# Mutating a minibinder against a Saccharopolyspora beta/gamma crystallin

The target is a beta/gamma crystallin from Saccharopolyspora.

Target sequence: MALAKILKRASLSAMAVGVLASGAALGLTAPASAAGAGSLTVCSKGNYASYVEFPSRGGMTTTIVNAGECRDFNNLGSSNNVEQINVFGIQGPSTFWIQSGSFRASKGGNVHTYGSSADAWAMTPQV

Starting binder: MSVVEVLEEMAEDPDYSEDDREAFRMIAETAKKNGLDVDFKAEEPKDPGERRRALLAYLREQVA

Folding the sequences together gives this model.
Amino acid sequence: MALAKILKRASLSAMAVGVLASGAALGLTAPASAAGAGSLTVCSKGNYASYVEFPSRGGMTTTIVNAGECRDFNNLGSSNNVEQINVFGIQGPSTFWIQSGSFRASKGGNVHTYGSSADAWAMTPQV
Amino acid sequence: MSVVEVLEEMAEDPDYSEDDREAFRMIAETAKKNGLDVDFKAEEPKDPGERRRALLAYLREQVA
Repeated sequence: MALAKILKRASLSAMAVGVLASGAALGLTAPASAAGAGSLTVCSKGNYASYVEFPSRGGMTTTIVNAGECRDFNNLGSSNNVEQINVFGIQGPSTFWIQSGSFRASKGGNVHTYGSSADAWAMTPQV
Repeated sequence: MSVVEVLEEMAEDPDYSEDDREAFRMIAETAKKNGLDVDFKAEEPKDPGERRRALLAYLREQVA
């Protein structure tokens, strides 16, 4: 029986010697955005609405992006610094954290959210 | 089993939405394109959500 296809949590330090930095950056990043500098595109592809928070900007957030929609957020500046962003989903009256990511305003980028509110995940910008 | 092989298998799993499956294909293609198809040891998952969360946690650890 071909059981080698089963994914599980394991000690990854010994297995991950090869191409660690490049693989992780490419594995969870959203596709390149056409929006470019000063912009973040947020697409809610799961069954829930989502938004992005910028903790280094006093906790500024995007507006809510409803499920099935994409929305562009412009005028985010042109800083070359990498800043953290936090991706949140909304289910009814409650919000829930999905994932953190990185953002560089001079490059811009995309956030895509996926899955269900019980099993949410996201792709974040390539910086 | 490699990360790309697991992702491609997840992309064929009907328990995931089509949007999720498309995302898995894109991640797998990116990993292949950049020579990042590393081996991943795994135990049998209980459900597709566990498999996806484990793989994504692994990938996030590679970024950190």

Every structure and effect on binding described here comes from a prediction model, not a laboratory measurement.

## 1. D19→T/L56→E

Binder D19, on helix 2, rests against target K45, and L56, on helix 3, against target W121. Our model estimates that mutating both diminishes binding, so the starting design remains the current lead. The mutant cannot be placed reliably. A carboxylate probably suits the indole poorly, though removing the acid beside the lysine may also hurt.

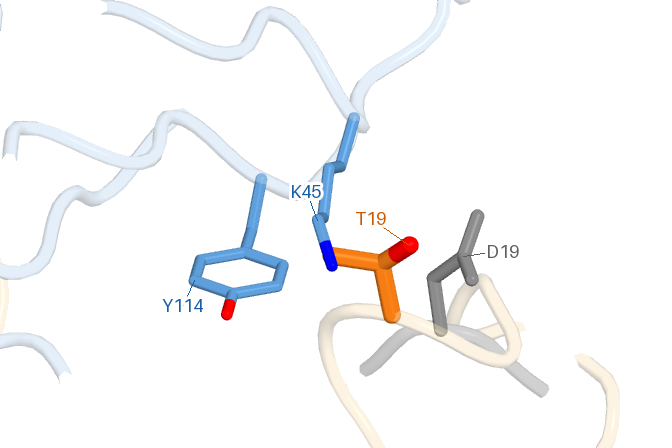
D19→T overlaid on the earlier pose near target K45 and Y114, with the old side chain gray, the new one orange and target residues blue. The close-ups each come from a single predicted structure, whose polar contacts are dashed; the description keeps to bonds found in a majority of the models.

## 2. L36→F/E61→K

Binder loop residue L36 touches target L26, while E61 on helix 3 has no steady partner. The predicted verdict is a greatly improved binder, which becomes the current lead. F36 still meets target L26, but the pose shifts, parting binder M26 from target M123 and binder I27 from target W121. K61 makes no lasting contact. Better hydrophobic packing or the charge reversal could be responsible.

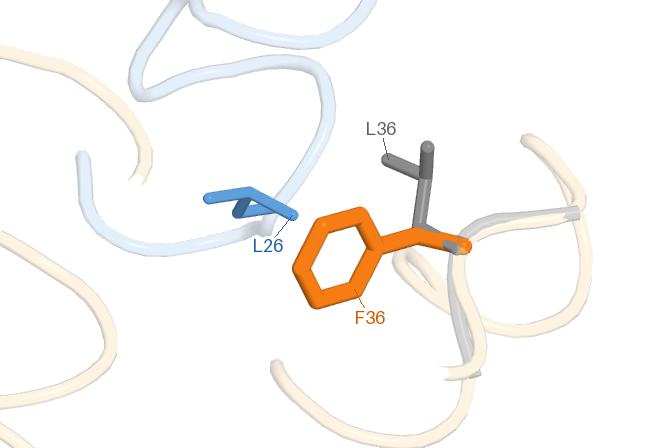
L36→F beside target L26, with the old binder overlaid on the new pose.

## 3. R52→F

R52, on binder helix 3, forms a salt bridge with target D119 and lies against target W121. With phenylalanine there, the predicted hold is far looser, and the current lead stays. No dependable pose emerges. A ring could pack against tryptophan but cannot pair with aspartate, so the missing charge probably matters.

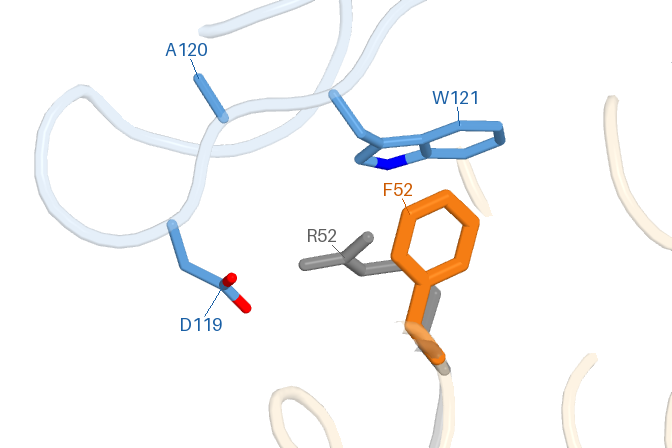
R52→F overlaid on the earlier pose near target D119, A120 and W121.

## 4. F36→A/L59→D

Binder F36 and L59 contact target L26 and L28, respectively. The model estimates that this pair sharply diminishes binding, and it is dropped. The binder's placement becomes uncertain. Alanine removes most of one hydrophobic side chain and aspartate puts a charge against a leucine, so either could spoil the fit.

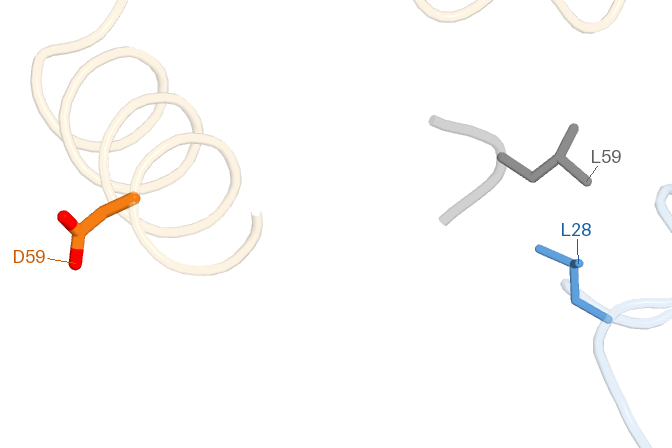
L59→D overlaid on the earlier pose beside target L28.

## 5. R52→T

Threonine replaces the binder arginine that reaches target D119 and W121. The computed verdict is an impaired binder, so we keep the current lead. T52 still touches target W121, but the salt bridge is gone. The pose shifts, and binder I27 gains packing against that tryptophan while binder D20 loses it. Again, the lost charge pair is the likely cost.

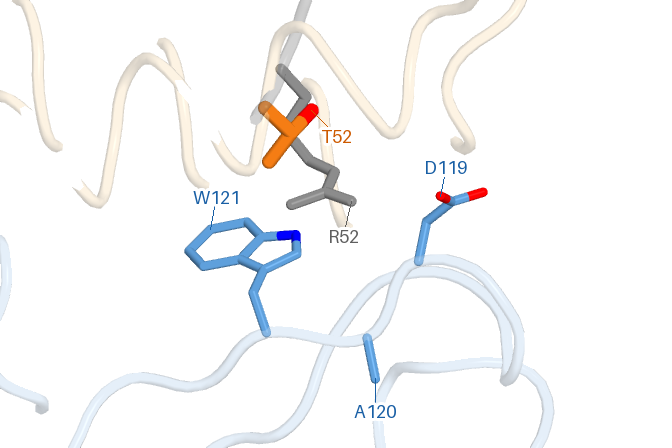
R52→T with target D119, A120 and W121.

## 6. F24→I/Q62→I

F24, on binder helix 2, sits against target W121, while Q62 on helix 3 has no persistent contact in the current lead. The modelled hold becomes much looser, and neither mutation is kept. There is no trustworthy pose to inspect. I suspect the loss of aromatic packing at position 24, but cannot separate the two effects.

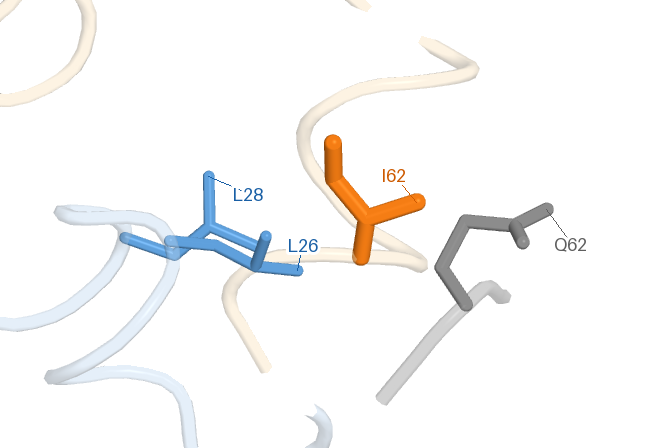
Q62→I overlaid on the earlier pose near target L26 and L28.

## 7. R53→K

Binder R53, on helix 3, also forms a salt bridge with target D119. Our model estimates that lysine greatly weakens binding, so arginine stays. The mutant finds no convincing pose despite keeping its charge. The site probably needs arginine's reach or its flat guanidinium group, which can engage both carboxylate oxygens.

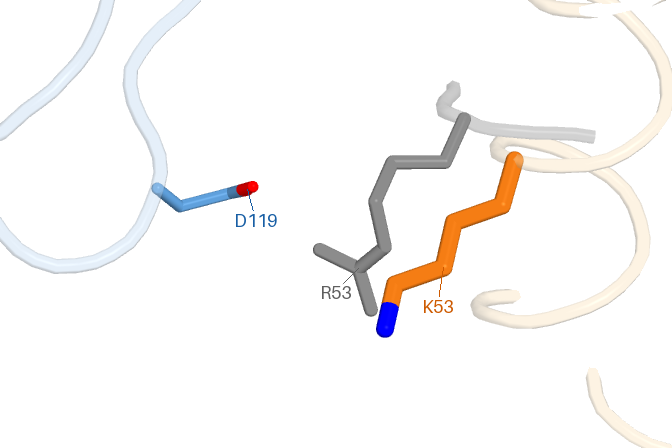
R53→K overlaid on the earlier pose beside target D119.

## 8. D20→L

D20, on binder helix 2, hydrogen-bonds to the target's G115 backbone and to target W121, which it also lies against. The predicted verdict is a severely impaired binder, and the current lead stands. The complex is too uncertain to interpret, but leucine's side chain cannot accept hydrogen bonds, which plausibly explains the loss.

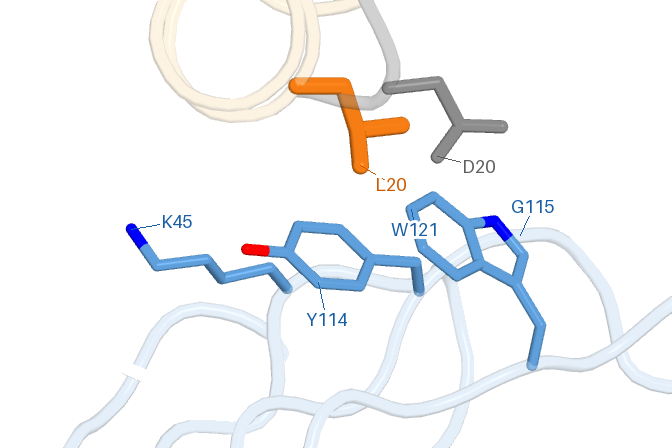
D20→L overlaid on the earlier pose near target K45, Y114, G115 and W121.

## 9. A42→E/A64→Q

Binder A42 lies in a loop and A64 at the C-terminus, neither in steady contact with the target. The predicted hold is tighter, and this mutant becomes the current lead. Neither new side chain finds a regular partner, so the contacts do not explain the gain.

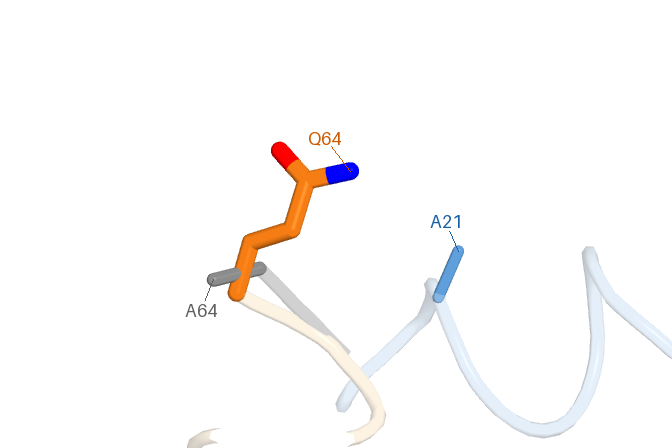
A64→Q with target A21.

## 10. F36→I/R53→Y

Binder F36 leans on target L26, and binder R53 pairs with target D119. The model estimates that changing both diminishes binding, so the current lead is unchanged. I36 touches target L20, A25 and L26, and binder D20 gains hydrogen bonds to target W121 and the G115 backbone. Y53, however, has no stable partner, and the lost salt bridge probably outweighs those additions.

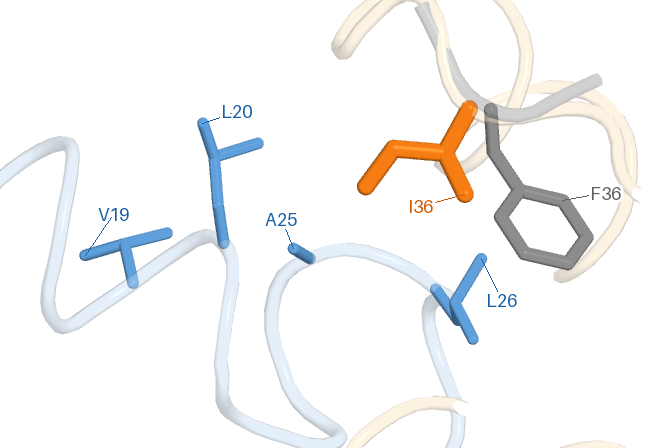
F36→I with target V19, L20, A25 and L26.

## 11. R52→P/L56→V

Binder R52 and L56 both touch target W121, and the arginine also bridges to target D119. The computed verdict is a much poorer binder, which we set aside. It has no well-defined pose. Proline removes the charge and may distort helix 3, while valine may be too short to reach the indole.

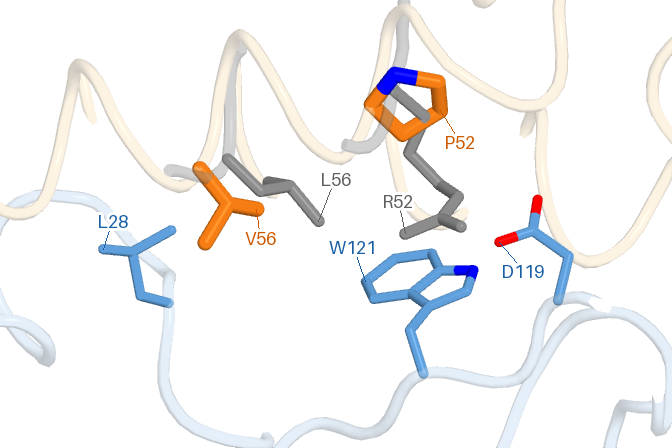
R52→P/L56→V overlaid on the earlier pose near target L28, D119 and W121.

## 12. R52→N/L56→V

The same binder contacts with target D119 and W121 are altered, now with asparagine at 52. The predicted grip is far looser, and the current lead stays. Placement is again unreliable, so the pair suffers even without proline. Losing the arginine could be enough, and valine's share remains unknown.

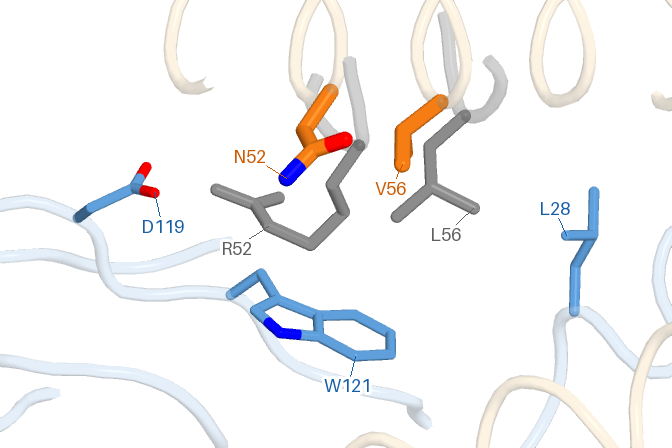
R52→N/L56→V overlaid on the earlier pose near target L28, D119 and W121.

## 13. F36→I

Binder F36, against target L26, now changes alone. Our model estimates that binding is about the same, and F36 is retained. I36 keeps that contact in a shifted pose, where binder D20 gains a hydrogen bond to the target's G115 backbone and binder D19 leaves target Y114. Position 36 apparently does not need a ring, which points to R53→Y as the liability in mutant 10.

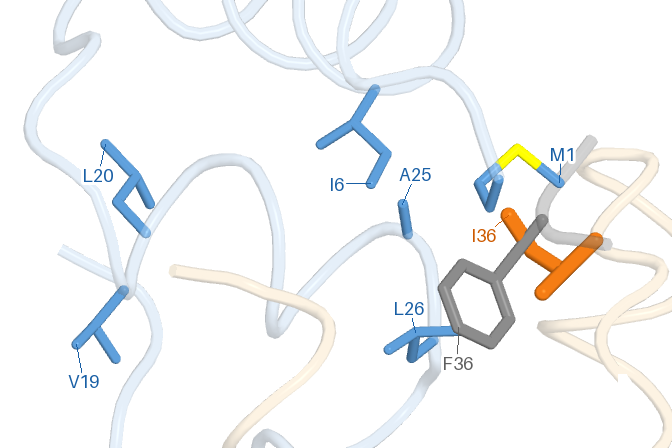
F36→I with target M1, I6, V19, L20, A25 and L26.

## 14. L56→F

Phenylalanine replaces the binder leucine lying against target W121. The predicted verdict is an improved binder, and it becomes the current lead. F56 keeps the tryptophan contact, and binder D20 picks up the hydrogen bond to the target's G115 backbone. A broad aromatic face probably complements the indole better, consistent with the poor predictions for double mutants carrying glutamate or valine here.

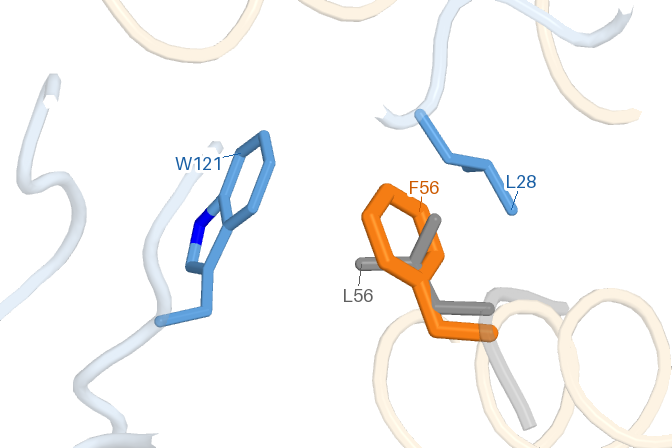
L56→F with target L28 and W121.

## 15. R52→V/R60→Y

Binder R52 engages target D119 and W121, whereas R60, further along helix 3, only grazes target Q99. The modelled hold is much looser, and both mutations are discarded. No credible pose results. Given the single mutants at 52, the missing salt bridge is the likelier cause.

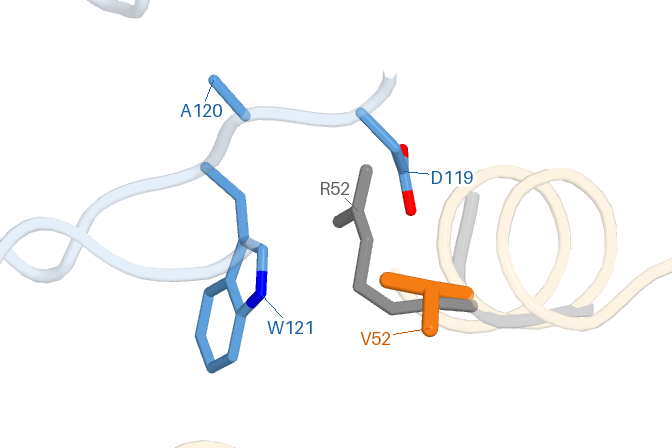
R52→V overlaid on the earlier pose near target D119, A120 and W121.

## 16. R60→V

Binder R60, with its glancing contact to target Q99, becomes valine. The model estimates essentially no change in binding, so the current lead stays. V60 just brushes target L28, suggesting that this position is peripheral.

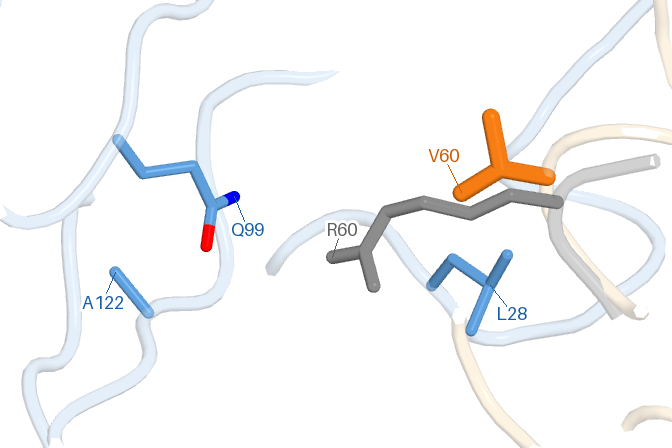
R60→V with target L28, Q99 and A122.

## The best design and what the target wants

Mutant 14 is the best overall. It carries L36→F/A42→E/L56→F/E61→K/A64→Q and is predicted to bind far better than the start, with a confidently modelled interface.

Final binder: MSVVEVLEEMAEDPDYSEDDREAFRMIAETAKKNGFDVDFKEEEPKDPGERRRALFAYLRKQVQ

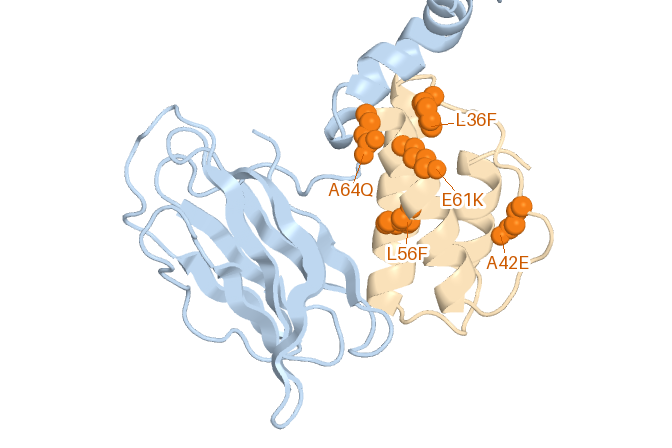
The final complex, with the target pale blue, the binder pale orange and side chains that differ from the start as orange spheres.

The predictions favor arginines at binder positions 52 and 53, both paired with target D119, and aspartate at 20 to hydrogen-bond with the target's G115 backbone. Around target W121 they favor hydrophobic packing, supplied by binder A23, F24 and F56, with phenylalanine preferred to leucine at 56.

A second patch appears to want sizeable nonpolar side chains. Binder F36 covers target A16, V19, L20 and L26, while binder I27 and L59 meet target L28. Isoleucine is tolerated at 36, as is valine at 60. Binder E42, K61 and Q64 arrive in favorable pairs, but their individual roles are unresolved.

The predictions argue against replacing binder R52, swapping R53 even for lysine, or putting leucine at 20. Less certainly, since the evidence comes from double mutants, they disfavor acids at 56 or 59, isoleucine at 24, alanine at 36 and valine at 56.